# Side-chain changes in a nanobody designed against PilT

The starting design was a nanobody (VHH) of 124 residues, set against helices and loops of the twitching motility protein PilT from Streptosporangiaceae. All structures and binding changes described here were predicted by computation, not observed in experiments.

Target sequence: MTNYGKIFDPSALLQYAAAPEGYQRTLLNVATRDGATLVVPASAYQVTIARRPRAQPMLFDLVTSPGVALHALSDRIDLENAAYLAAPYPELHRDVCAAHCCLVAVQTGWPVVTAEPELYLSRGLDVEKMP

Starting design: EVQLLESGGGEVQPGGSLRLSCAASGFTFSSKSMSWYRQAPGKQREWVSTINKRGDTYYAESVKGRFTISRDNAKNTLYLQMSSLRAEDTAVYYCATVRPHGLSYEPIKNYLYWGQGTLVTVKP

Numbering is sequential along each chain and follows no antibody scheme. The nanobody's framework residues Y37 and W47 hydrogen-bonded to the target backbone at L121, S122 and G124. Its CDR2 loop covered target L121, D126 and V127, while CDR3 lay across a patch that included target N81, Y84, L85, V106 and R123. Each mutant was made from, and compared with, the best design so far, called the baseline.

## 1. I to T at position 108

Changing I to T at position 108, in CDR3, made the nanobody far less likely to bind, by the model. Binder I108 had rested against target N81 and V106, with its backbone hydrogen-bonded to N81. The mutant could not be placed reliably, perhaps because the smaller, more polar threonine offered too little nonpolar surface.

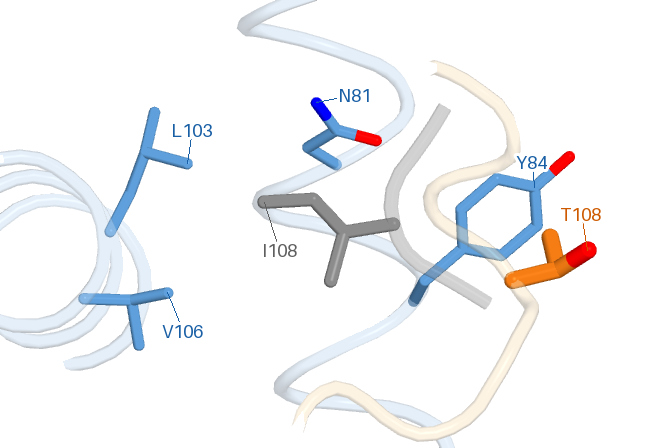
I (gray) to T (orange) at position 108, overlaid on the baseline pose, with target N81, Y84, L103 and V106 in blue. Only one of the repeated predictions is pictured each time, with dashes for its possible hydrogen bonds; some don't hold up in repeat predictions, and the text doesn't count them.

## 2. Y to W at position 58

The calculation strongly disfavored Y to W at position 58, in CDR2. The binder's tyrosine had lain against the hydrophobic target residues L121 and V127. No dependable pose emerged with tryptophan, whose larger ring system may have been the wrong shape for that surface.

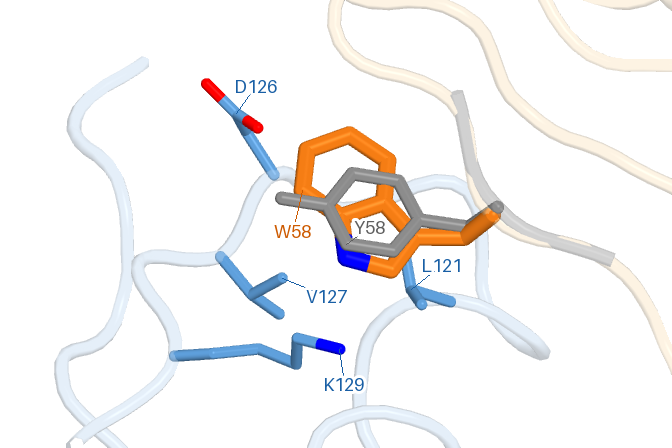
Y to W at position 58, overlaid on the baseline pose, with target L121, D126, V127 and K129.

## 3. Y to F at position 58

Y to F at position 58 was predicted to destabilize the complex greatly. Phenylalanine retained the ring that had met target L121 and V127, yet the binding arrangement became uncertain. Only the hydroxyl was removed, and it had shown no hydrogen bond to the target, so the contacts did not explain this result.

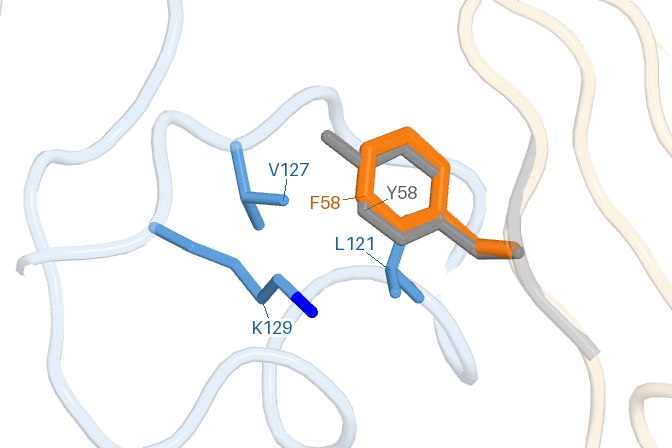
Y to F at position 58, superimposed on the baseline pose beside target L121, V127 and K129.

## 4. L to G at position 112

With L to G at position 112, in CDR3, the model rated binding much less likely. Binder L112 had only grazed target R123 and G124, but the mutant had no well-defined placement. Such light contact hardly accounted for the loss, and glycine may instead have made the loop too flexible.

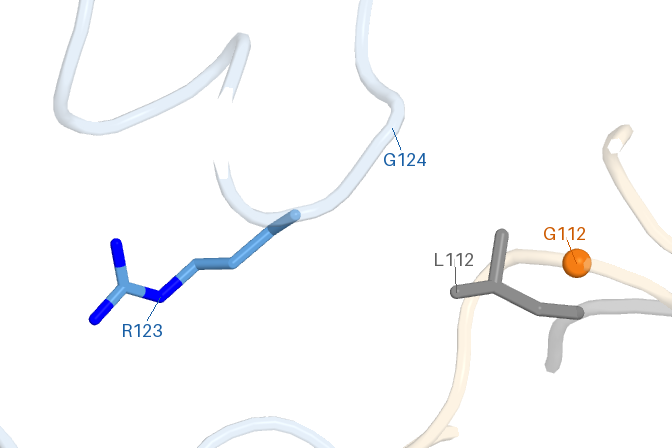
L to G at position 112, overlaid on the baseline pose near target R123 and G124.

## 5. R to H at position 54

R to H at position 54, in CDR2, was heavily disfavored by the calculation. Binder R54 had formed a salt bridge with target D126 and a hydrogen bond to the backbone of V127. Histidine, shorter and mostly uncharged, probably could not replace these, and the model found no convincing pose.

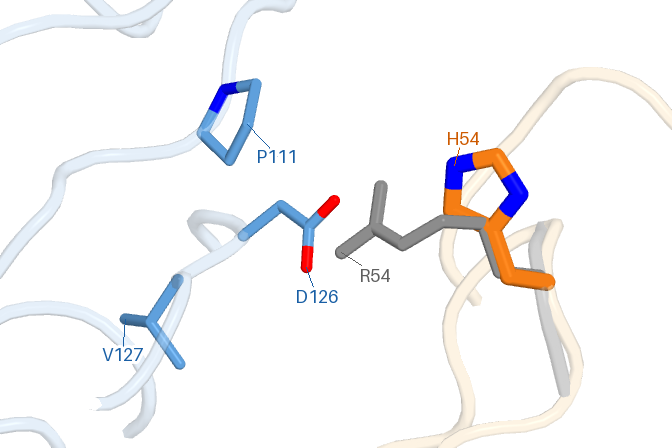
R to H at position 54, superimposed on the baseline pose, with target P111, D126 and V127.

## 6. N to D at position 52

A large destabilization was predicted for N to D at position 52, in CDR2. Binder N52 had sat against target D126 and hydrogen-bonded to it. The mutant's contacts were uncertain, but aspartate would have removed a hydrogen-bond donor and brought like charges together.

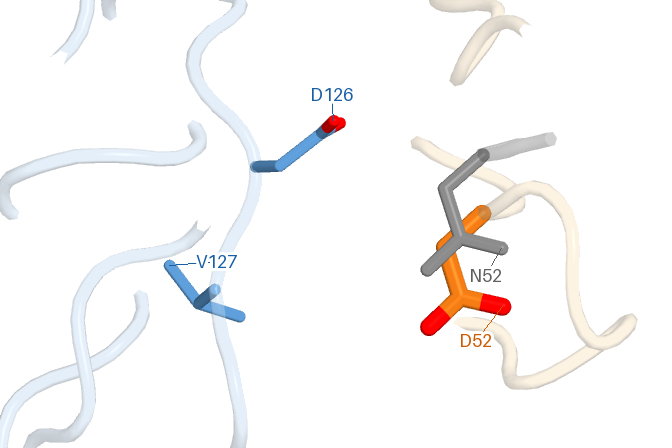
N to D at position 52, with target D126 and V127.

## 7. N to K at position 52

Changing N to K at position 52 left the nanobody far less likely to bind, by the model. A positive charge might seem a natural partner for target D126, but no trustworthy pose resulted. Lysine was possibly too long to reproduce asparagine's close hydrogen bond.

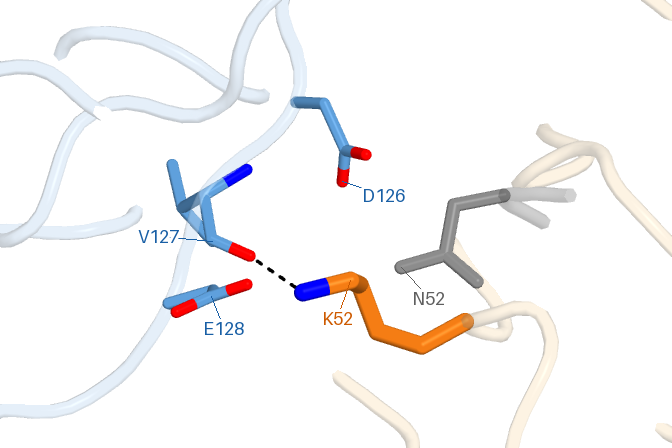
N to K at position 52, with target D126, V127 and E128.

## 8. N to P at position 52

The calculation sharply disfavored N to P at position 52. Proline had no donor to replace the hydrogen bond to target D126, and its ring may also have distorted CDR2. How this mutant would sit on the target remained unresolved.

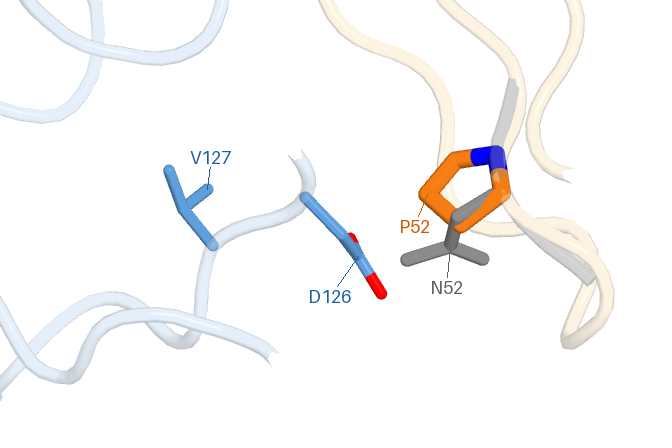
N to P at position 52, overlaid on the baseline pose beside target D126 and V127.

## 9. Y to R at position 58

Y to R at position 58 was predicted to destabilize the complex severely. A flexible, charged side chain replaced the ring against target L121 and V127, and no reliable arrangement was found. Together with the tryptophan and phenylalanine mutants, this suggested a specific preference for tyrosine.

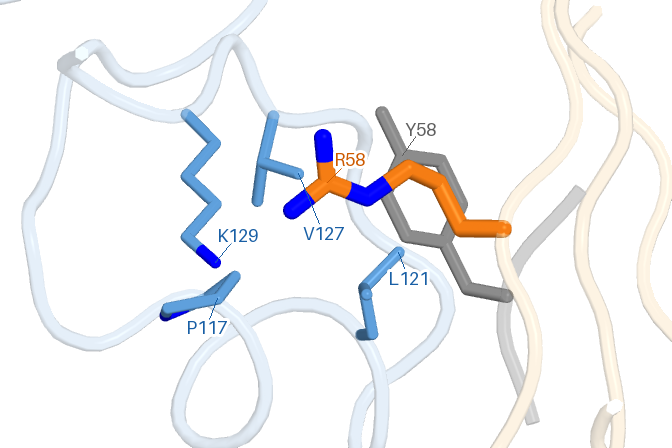
Y to R at position 58, with target P117, L121, V127 and K129.

## 10. N to S at position 52

By the model, N to S at position 52 made binding less likely. Serine held no consistent target contact, probably being too short to reach D126 as asparagine had. Binder R54 also lost its salt bridge to D126, pairing with target E128 and coming near the like charge of target K6. Binder Y111 gained contact with target L125. The rearrangement suggested that N52 helped to position R54.

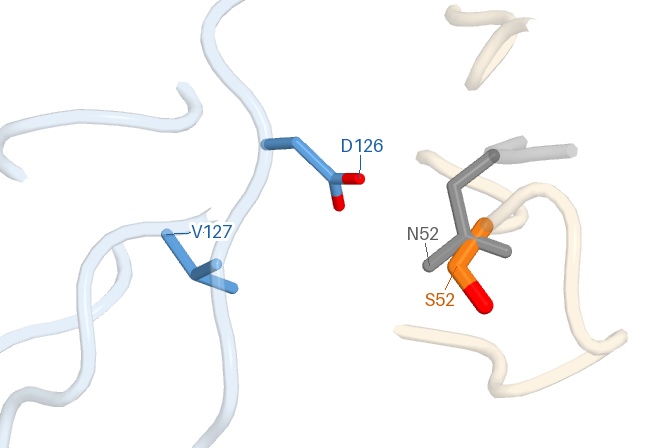
N to S at position 52, with target D126 and V127.

## 11. R to E at position 54

R to E at position 54 was strongly disfavored by the calculation, and the starting design remained the baseline. Glutamate lost arginine's links to target D126 and V127 and made no lasting contact of its own, plausibly because D126 repelled it. Binder N52 also lost its hydrogen bond to D126. New contacts from binder S33, Y58 and Y111 to target D126, P117 and L125, respectively, did not compensate.

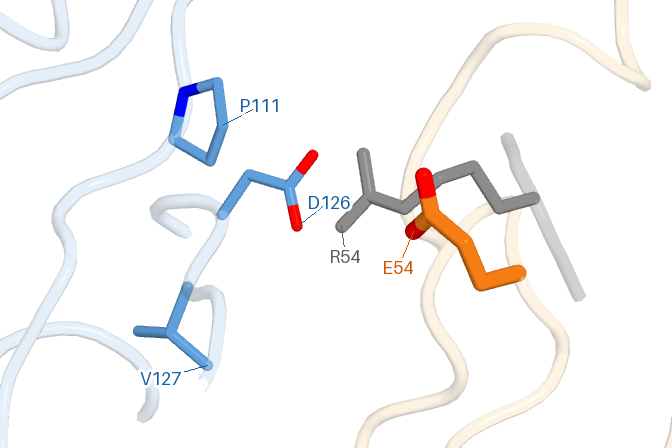
R to E at position 54, with target P111, D126 and V127.

## 12. T to I at position 50

T to I at position 50, in CDR2, was predicted to stabilize the complex, and this mutant became the baseline. Threonine had touched target L121, whereas isoleucine reached both L121 and G124. The larger, nonpolar side chain probably filled this space better, although binder W47 lost its contact with target E118.

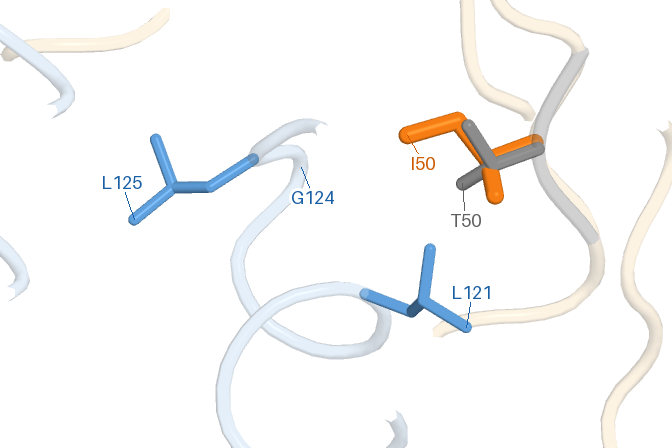
T to I at position 50, with target L121, G124 and L125.

## 13. Y to W at position 111

The calculation disfavored Y to W at position 111, in CDR3, so the change was not kept. In the baseline, now carrying I50, binder Y111 lay against target L85, Y89, V106 and R123 and hydrogen-bonded to Y89 and the R123 backbone. Tryptophan added contact with target P88 and kept everything except the hydrogen bond to Y89. That bond may have mattered more than the extra surface.

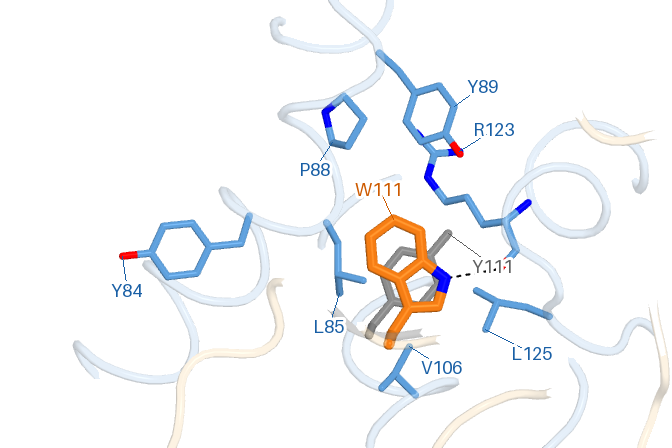
Y to W at position 111, with target residues including L85, P88, Y89, V106 and R123.

## 14. I to V at position 50

After I to V at position 50, the model judged binding far less likely, and I50 stayed. Isoleucine had spanned target L121 and G124, while the valine mutant gave no credible pose. Valine is nonpolar but about the size of threonine, which suggested that isoleucine's extra reach was important.

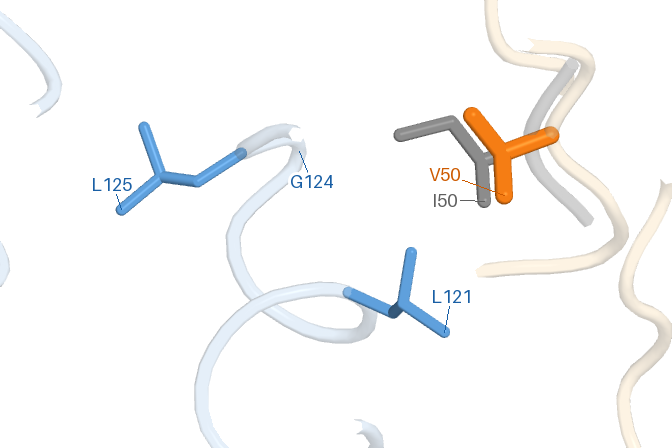
I to V at position 50, with target L121, G124 and L125.

## 15. S to N at position 33

S to N at position 33, in CDR1, was favored by the calculation and joined I50 in the baseline. Serine had scarcely reached target D126, whereas asparagine settled against it. No new hydrogen bond appeared, so the gain probably came from a closer fit.

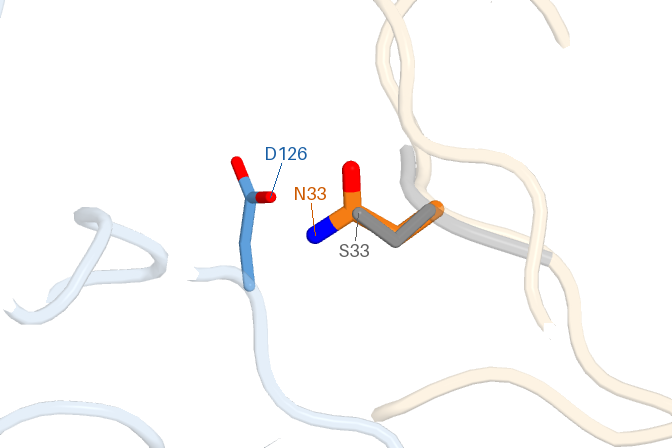
S to N at position 33, with target D126.

## 16. N to Q at position 33

N to Q at position 33 left the predicted stability about the same, and the baseline kept N33. The longer glutamine exchanged contact with target D126 for a hydrogen bond to the backbone of G124, while binder V98 lost contact with target V106. These effects may have roughly cancelled.

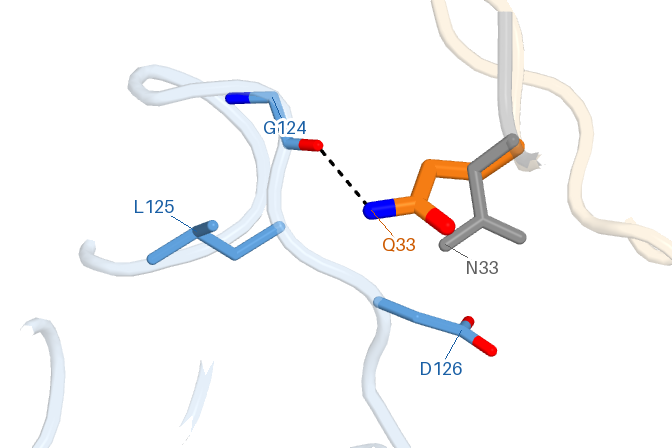
N to Q at position 33, with target G124, L125 and D126.

## 17. Y to P at position 111

The model predicted that Y to P at position 111 would greatly destabilize the complex, so Y111 was retained. Tyrosine had touched target V106 and hydrogen-bonded to Y89 and the R123 backbone. Proline met only target L85, presumably because it lacked both the reach and the hydroxyl.

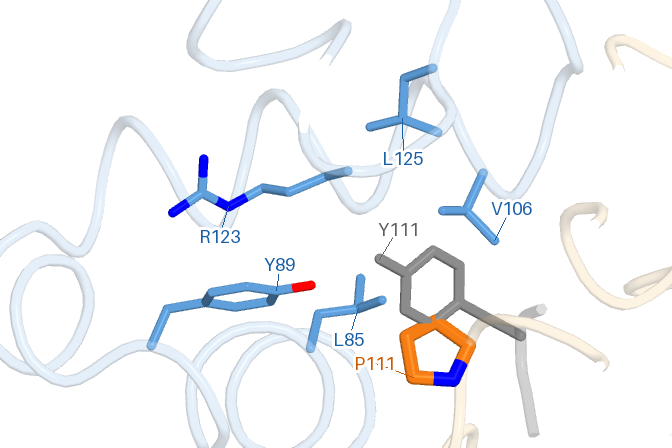
Y to P at position 111, with target L85, Y89, V106, R123 and L125.

## The final design

The best design combined T to I at position 50 with S to N at position 33. By the model, it was far more likely to bind than the starting design, although its interface was predicted with only moderate confidence.

Final design: EVQLLESGGGEVQPGGSLRLSCAASGFTFSSKNMSWYRQAPGKQREWVSIINKRGDTYYAESVKGRFTISRDNAKNTLYLQMSSLRAEDTAVYYCATVRPHGLSYEPIKNYLYWGQGTLVTVKP

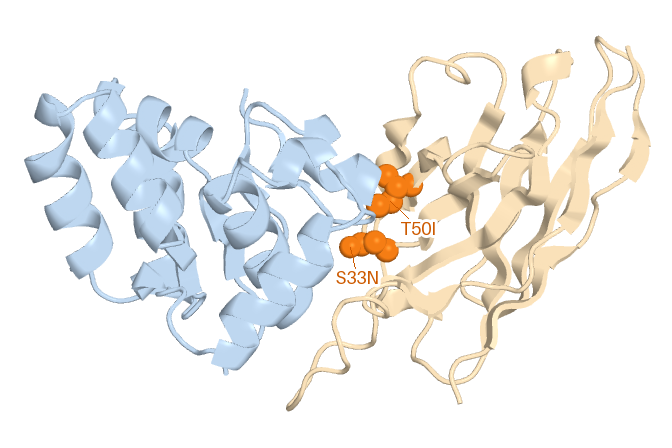
The final complex, with the target in pale blue, the binder in pale orange, and the changed side chains N33 and I50 as orange spheres.

## What this target wanted from a binder

Around target D126, the predictions favored an amide at binder position 33, asparagine's hydrogen bond at 52 and arginine's salt bridge at 54. Over target L121, they favored isoleucine at binder position 50 and tyrosine at 58. Framework Y37 and W47 bonded to the nearby target backbone but were never varied.

In CDR3, the calculation preferred isoleucine at 108 against target N81, leucine at 112, and tyrosine at 111, which hydrogen-bonded to target Y89 and the R123 backbone.

The changes to avoid, by these predictions, were acidic residues at 52 or 54, lysine or serine at 52, histidine at 54, proline at 52 or 111, and the smaller side chains tried at 50, 108 and 112. Even aromatic substitutes for Y58 and Y111 were disfavored. The predicted gains came from modestly enlarging small side chains that already faced the target.